# Designing a minibinder against a Pseudonocardia bifunctional nuclease family protein

Target, a bifunctional nuclease family protein from Pseudonocardia sp. (possibly one domain): MRDVDLFAVGLDVHERQPLLLLREVAGLRRLLPIWVGVPEANAIELERHHAQLPRPMTHQLVGQIVESFDRRLEQVCITSLRAGLFHAELIFDSGVRVSSRASDAVAVALHQRAPIRVEDSVLDEAGLSNAQVVSVDQPEEGIDAGSQAEELERFRRFLDTTSPEDFDTD

Starting binder: MKIIILEFKKTEEGYKRALEVAEEILKDVENRKKYKKVRVLMVTPPEDENKIYLLVALEPKKQ

Folding the sequences together gives this model.
Amino acid sequence: MRDVDLFAVGLDVHERQPLLLLREVAGLRRLLPIWVGVPEANAIELERHHAQLPRPMTHQLVGQIVESFDRRLEQVCITSLRAGLFHAELIFDSGVRVSSRASDAVAVALHQRAPIRVEDSVLDEAGLSNAQVVSVDQPEEGIDAGSQAEELERFRRFLDTTSPEDFDTD
Amino acid sequence: MKIIILEFKKTEEGYKRALEVAEEILKDVENRKKYKKVRVLMVTPPEDENKIYLLVALEPKKQ
């Protein structure tokens, strides 16, 4: 089981679907993408930025209910990936485990400041490693420069077809 | 699996360029027919507020 934190919230451009990107705190520092809905992504962005709301969001209300019964969320764990679905558990100080969607578990954990952990088998199956960073303004030497230059050239051909209105604003 | 990260400035123009490059990559991968699966993820890392990343994950086709 590996400790992870929220590295980023992002968008799958082709599927037009939000995602969470979790990162191993130590070791291989793999990235774990978890596709989520717009409401879940918004909830997590608000938690990540510590937004103050007049009424609690559902994930915040869950934390308040837990505290009202004198309990504490000790951790969440992304336990398995089956048929494309991430399964998670909320693990309480009582030893009780509650099944949850991975997105909900992450949102509640961020609000409660509880550790987020992932089973090794999930990271082995869905973890992303061996990332290479390439700047659009300065291609790196030692990388297939022909392939990258070709990608950038095509970017210019599409400049006239994309408008600022193609970006969503909240 | 092959993973490439492209950096863009976090400006309105940078978002526009990132989206255009992402769409071009998706089209190019389809036309080249050597990759089984492609994902292009546009993310903003929290430690660098001035950058947008495109994370391109490519799964090559097996023979």

All structures and binding changes here come from a prediction model and its score, not from experiments.

## Round 1

Problem: How does the starting binder fare with Ile5Gln and Phe8Tyr in its first strand and Pro46Val in a loop?

Solution: It is far superior by the score, and the variant becomes the parent sequence. Pro46 touched only target Phe7, whereas Val46 also reaches Leu6 and Arg48 and forms a backbone hydrogen bond with Phe7. Valine has the backbone NH that proline lacks, a plausible advantage, though no replacement is isolated. Gln5 trades its backbone bonds for contact with target Val133, and Tyr8 moves from target Val136 to Gln138.

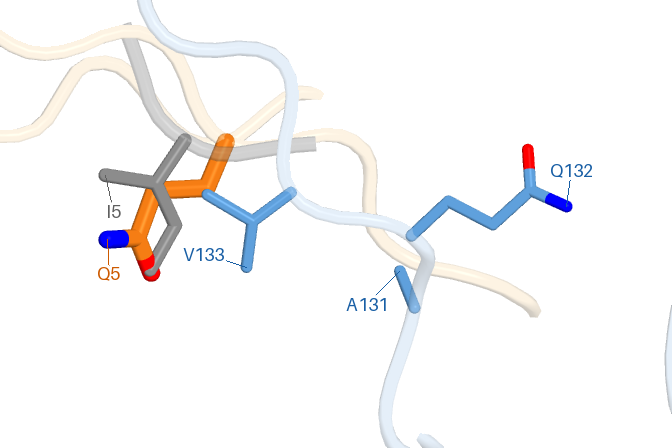
Ile5Gln, with the old side chain gray, the new one orange and target Ala131, Gln132 and Val133 blue. Only one of the repeated predictions is pictured each time, with dashes for its possible hydrogen bonds; the text counts only contacts that most of the models share.

## Round 2

Problem: What follows from Ile25His in the helix, Arg39His in the second strand and Leu55Gln in the third?

Solution: The result is far inferior by the score. His25 and His39 still meet target Phe155 and Trp35, respectively, and Gln55 only grazes the target. Placing polar groups in hydrophobic surroundings at 25 and 55 may be the cost.

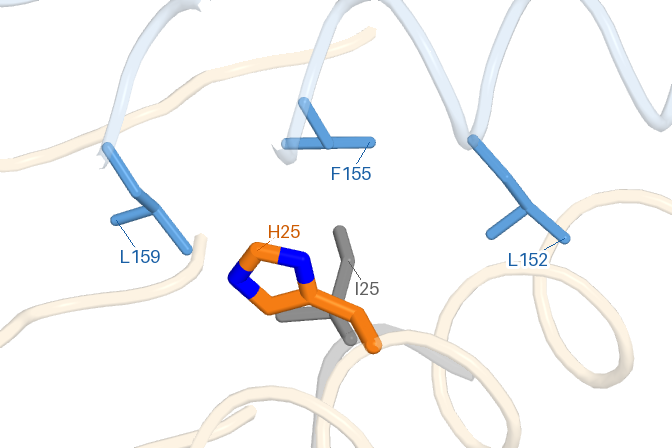
Ile25His beside target Leu152, Phe155 and Leu159.

## Round 3

Problem: How do two methionines fare, Ile25Met in the helix and Val43Met in the second strand?

Solution: By the score, they are far inferior. In the parent sequence, Ile25 rests on target Phe155, and Val43 fits against target Ala8, Val9, Gly10 and Leu21. Longer side chains may fit poorly, but the variant cannot be placed reliably enough to tell.

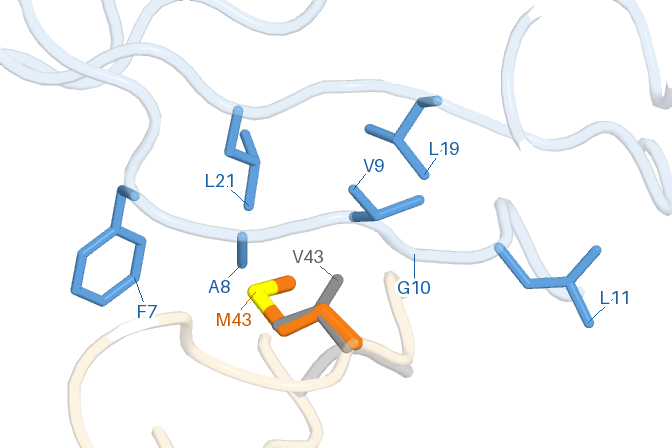
Val43Met among target Ala8, Val9, Gly10 and Leu21.

## Round 4

Problem: What do Ile3Val in the first strand and Glu20Arg in the helix do?

Solution: The pair is superior by the score and joins the parent sequence. Glu20 hardly reached target Gln148, while the longer Arg20 lies against it and makes a hydrogen bond, which may explain the gain. Val3 gives up target Leu31 but keeps Leu128 and Ala131.

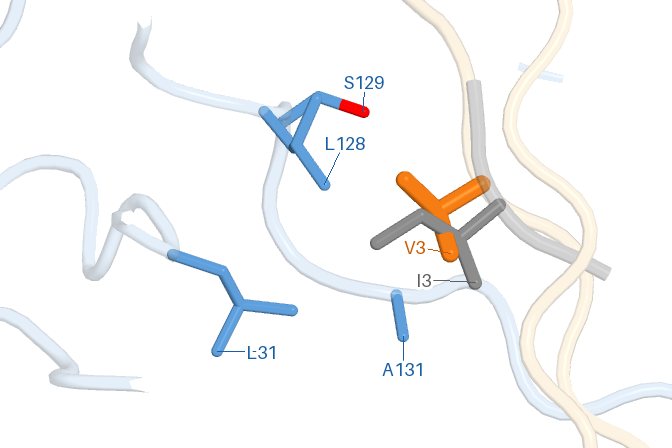
Ile3Val near target Leu31, Leu128 and Ala131.

## Round 5

Problem: What happens when two arginines are exchanged, through Arg17Asn in the helix and Arg39Lys in the second strand?

Solution: This design is inferior by the score. Arg17 lay against target Pro139 and Ile143 and formed a salt bridge with Glu151. Short, neutral Asn17 bonds to target Gln148 instead, plausibly a poor trade. Lys39 preserves the contact with target Trp35.

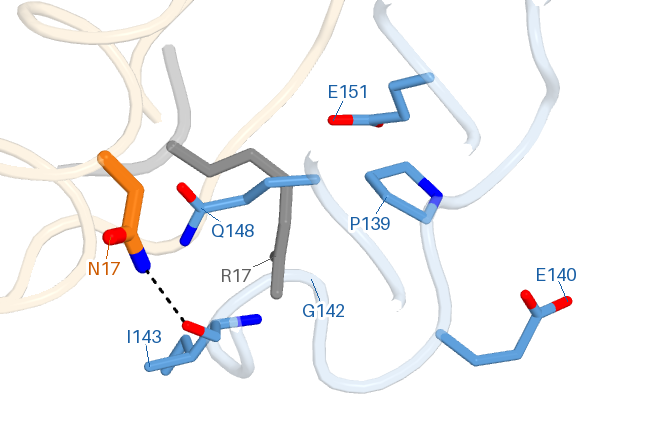
Arg17Asn with target Pro139, Ile143, Gln148 and Glu151.

## Round 6

Problem: How do the strand replacements Gln5Lys, Arg39Lys and Leu41Gln compare with the parent sequence?

Solution: They are inferior by the score. The binder shifts, and the backbone bonds of position 5 slide from target Gln132 and Val134 to Val134 and Val136. Lys39 leaves target Trp35 for His14. Gln41 loses leucine's contacts with target Asp12 and Leu19, suggesting that this site prefers a hydrophobic side chain.

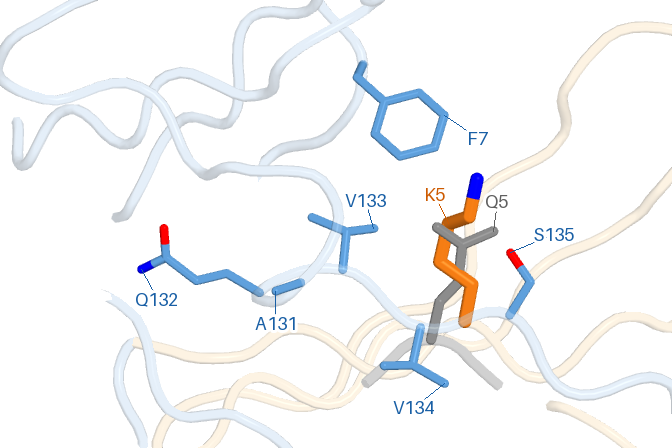
Gln5Lys alongside target Phe7 and Ala131 through Ser135.

## Round 7

Problem: What comes of enlarging three residues, with Leu6Phe and Ala57Leu in the strands and Ala22Glu in the helix?

Solution: The score rates this far inferior. Ala22 sat against target Val13, but Glu22 finds no lasting partner, and the binder shifts. Phe6 gains target contacts, including Phe155, while Leu57 moves from target Leu128 to Leu21. Either the added bulk or a charge at a hydrophobic spot could be responsible.

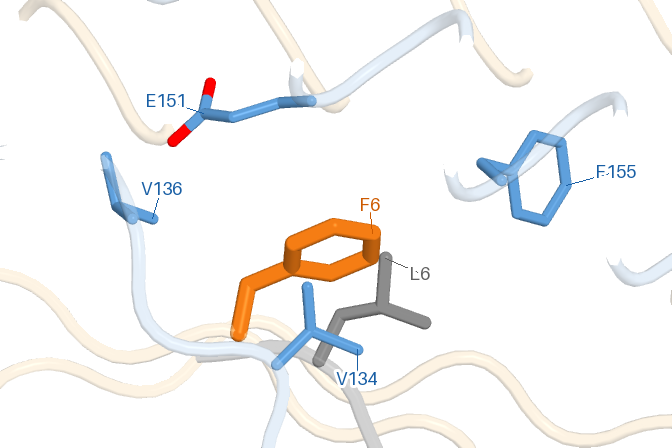
Leu6Phe near target Val136, Glu151 and Phe155.

## Round 8

Problem: Where do the strand replacements Lys2Ile, Gln5Leu and Met42Leu leave the design?

Solution: It ends up inferior by the score. Ile2 adds target Phe158, and Leu42 keeps the backbone bond to target Leu11. Leu5, however, loses both the contact with target Val133 and the bond to Val134, so looser strand pairing is a possible cause.

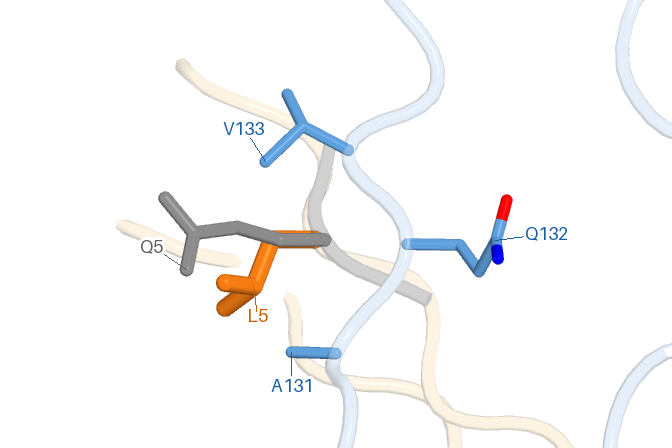
Gln5Leu beside target Ala131, Gln132 and Val133.

## Round 9

Problem: What is the effect of Gln5Ile in the first strand, Val46Tyr in the loop and Pro60Glu in the third strand?

Solution: The combination is far inferior by the score. Ile5 keeps its backbone bonds, but Tyr46 no longer packs against target Phe7, and Glu60 loses target Pro164. Tyrosine may be too bulky, and glutamate may sit poorly near the target's acidic tail.

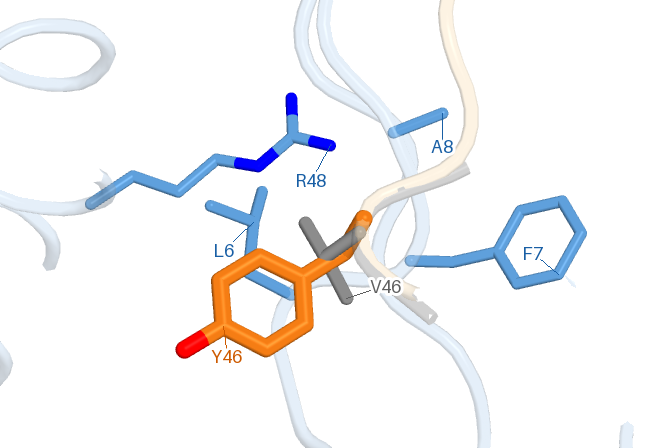
Val46Tyr with target Leu6, Phe7 and Arg48.

## Round 10

Problem: How does the binder respond to Met1Val in the first strand, Ile25Met in the helix and Val46Ala in the loop?

Solution: By the score, it is far inferior. Ala46 retains the backbone bond to target Phe7 but loses the packing against Leu6, Phe7 and Arg48, suggesting that a methyl group is too small. Val1 and Met25 still touch target Leu128 and Phe155, respectively, though either could share the blame.

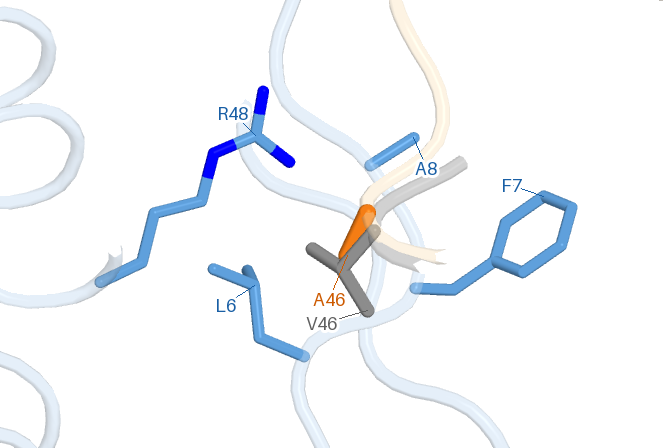
Val46Ala facing target Leu6, Phe7 and Arg48.

## Round 11

Problem: What results from Met1Leu and Val3Pro in the first strand with Val43Leu in the second?

Solution: The variant proves inferior by the score. Pro3, which has no backbone NH, loses the bond to target Gln132, and both first-strand positions let go of target Leu128. Leu43 loses target Val9 and Gly10, so valine's compact shape may fit better.

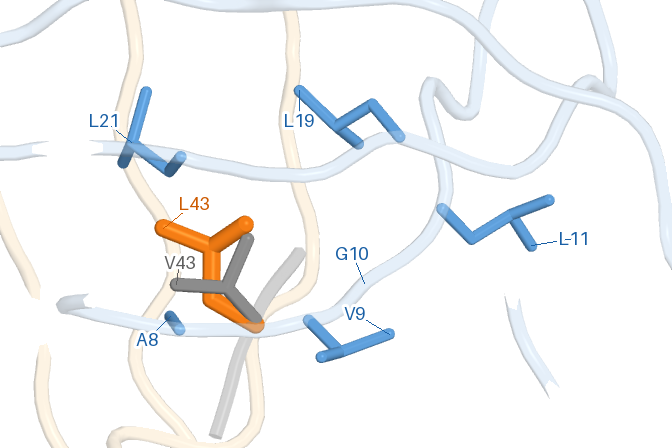
Val43Leu among target Ala8, Val9, Gly10 and Leu21.

## Round 12

Problem: How do Arg17Glu and Val21Ile in the helix fare with Val40Ile in the second strand?

Solution: Together they are inferior by the score. Both isoleucines keep their predecessors' contacts, which points toward the charge reversal. Glu17 cannot form the salt bridge with target Glu151 and touches only Gln148.

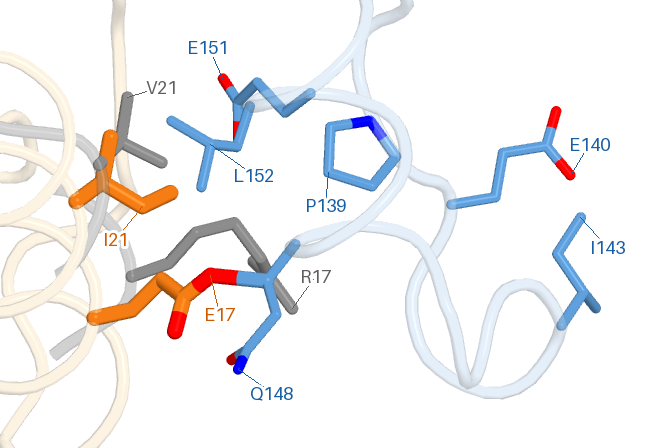
Arg17Glu and Val21Ile near target Gln148, Glu151 and Leu152.

## Round 13

Problem: What changes with Leu19Met in the helix and Leu41Phe and Met42Val in the second strand?

Solution: The design is superior by the score, and all three enter the parent sequence. Phe41 keeps target Asp12 and Leu19 and adds Leu21, Pro33 and Trp35, a hydrophobic patch suited to an aromatic ring. Met19 reaches target Leu11 and Val13, where leucine had no stable contact, and Val42 also gains Val13. The wider hydrophobic coverage probably helps, though the credit cannot be divided.

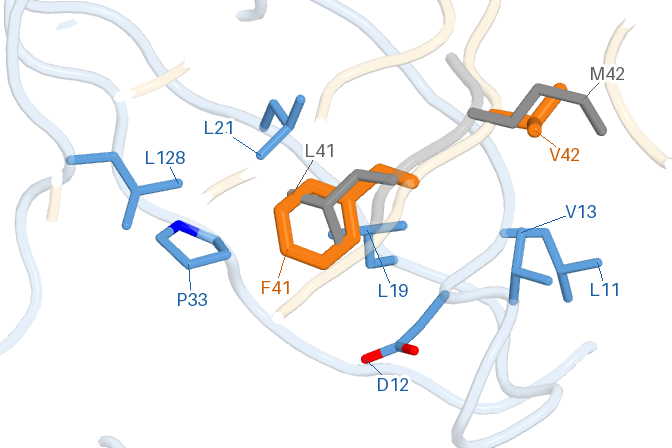
Leu41Phe and Met42Val against target Leu11, Val13, Leu19, Leu21 and Pro33.

## Round 14

Problem: What do Lys2Leu and Ile4Val do in the first strand?

Solution: The score is about level, and neither is kept. Leu2 gains target Phe158, while Val4 loses target Val134. Binder Met1 gives up its bonds to target Ser129, but new backbone bonds along the strand may compensate.

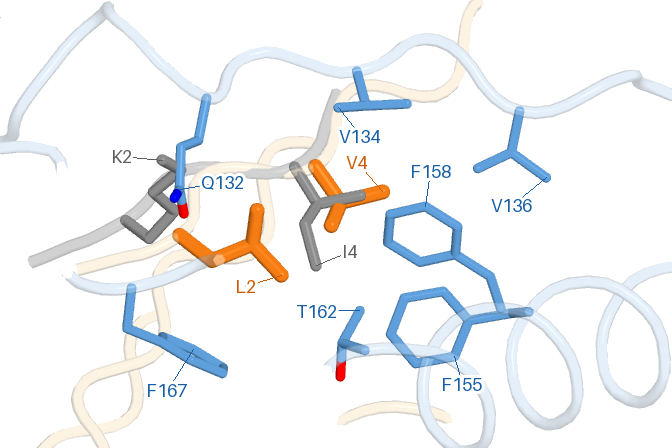
Ile4Val and Lys2Leu with target Val134, Phe155, Phe158 and Phe167.

## Round 15

Problem: What follows from Ile25Gln in the helix, Tyr35Arg in a loop and Val56Lys in the third strand?

Solution: This set is far inferior by the score. Ile25 and Val56 both rested on target Phe155, and Tyr35 on target Phe167. All three contacts vanish and the binder shifts, suggesting that these rings need hydrophobic partners.

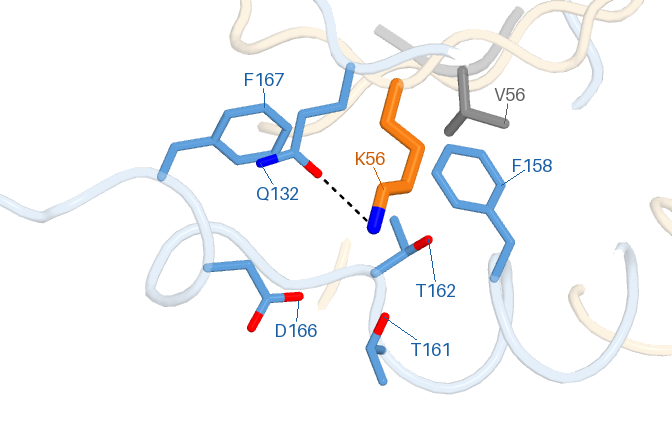
Val56Lys, with the old binder overlaid on the new pose, near target Phe158, Thr162 and Phe167.

## Round 16

Problem: How do Val21Leu in the helix and Lys34Arg in a loop compare with the parent sequence?

Solution: They roughly tie by the score and are not carried forward. Leu21 meets target Glu151 and Leu152 instead of Gln148. Arg34 gains a salt bridge to target Asp160 as binder Arg32 loses its own, so the changes may cancel.

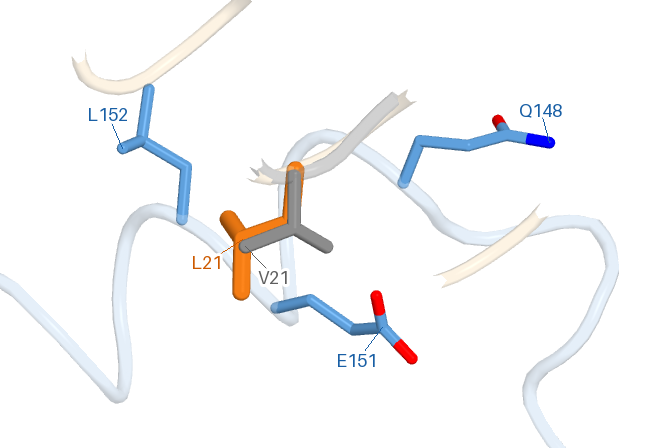
Val21Leu beside target Gln148, Glu151 and Leu152.

## Round 17

Problem: What happens with Ile25Pro in the helix and the loop replacements Lys34Gln and Val46Leu?

Solution: The outcome is inferior by the score. The contacts at these sites explain little, since Pro25 still meets target Phe155, Leu46 keeps valine's partners and position 34 remains peripheral. Proline may strain the helix, and binder Tyr8 loses its hydrogen bond to target Glu151.

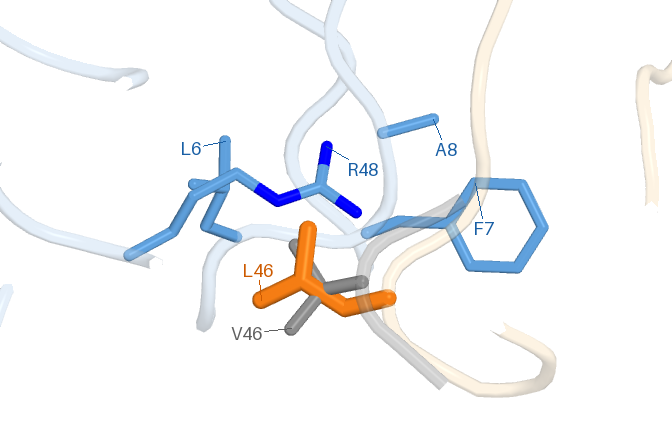
Val46Leu next to target Leu6, Phe7 and Arg48.

## Round 18

Problem: What is the effect of Arg17Lys in the helix with Thr44Tyr and Pro60Ile in the strands?

Solution: By the score, the variant is far inferior. It has no reliable placement, so the cause is uncertain. In the parent sequence, Arg17 bonds to target Ser147 and Glu151, Thr44 bonds to target Val9 and Arg48, and Pro60 rests on target Pro164 and Phe167. A bulky tyrosine might disrupt threonine's close hydrogen bonds.

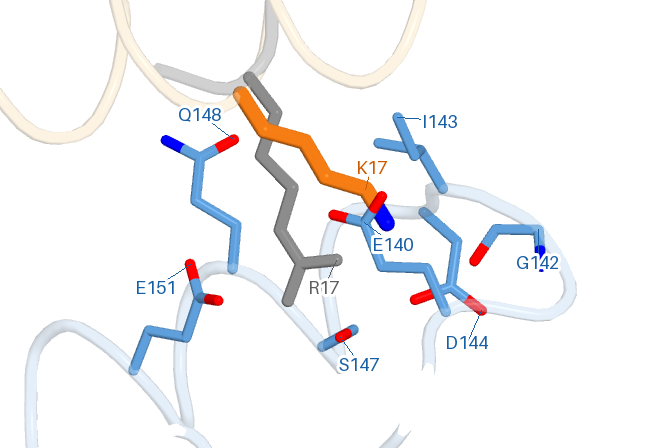
Arg17Lys, with the variant overlaid on the earlier design's pose, near target Ile143, Ser147 and Glu151.

## What the target wants

The best design comes from round 13. It is far superior to the start by the score, and its interface is predicted with confidence.

Final binder: MKVIQLEYKKTEEGYKRAMRVAEEILKDVENRKKYKKVRVFVVTPVEDENKIYLLVALEPKKQ

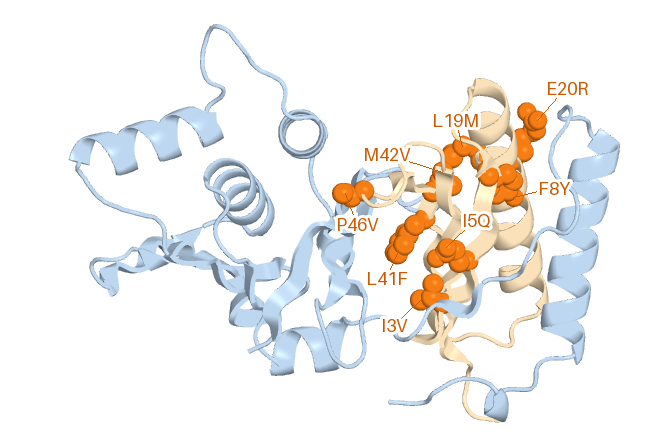
The final complex, with the target pale blue, the binder pale orange and side chains that differ from the start as orange spheres.

The predictions favor backbone pairing along two stretches: binder positions 1, 3 and 5 with target Ser129, Gln132 and Val134, and binder positions 40, 42, 44 and 46 with target Val13, Leu11, Val9 and Phe7. Favored side chains along these stretches are glutamine at 5, an aromatic ring at 41, threonine at 44 and compact valines at 3, 42, 43 and 46.

They also favor hydrophobic cover, with binder Ile25 and Val56 on target Phe155, binder Tyr35 and Pro60 on target Phe167, and binder Met19 and Ala22 on target Val13. Long, basic arginines at binder positions 17 and 20 reach target Glu151 and Gln148.

Because replacements always came in groups, each preference is an inference. With that caution, the predictions argue against polar residues at binder positions 22, 25, 41 and 56, proline at 3 or 25, longer side chains at 43, either shrinking or enlarging Val46, and giving up Arg17 or Arg39.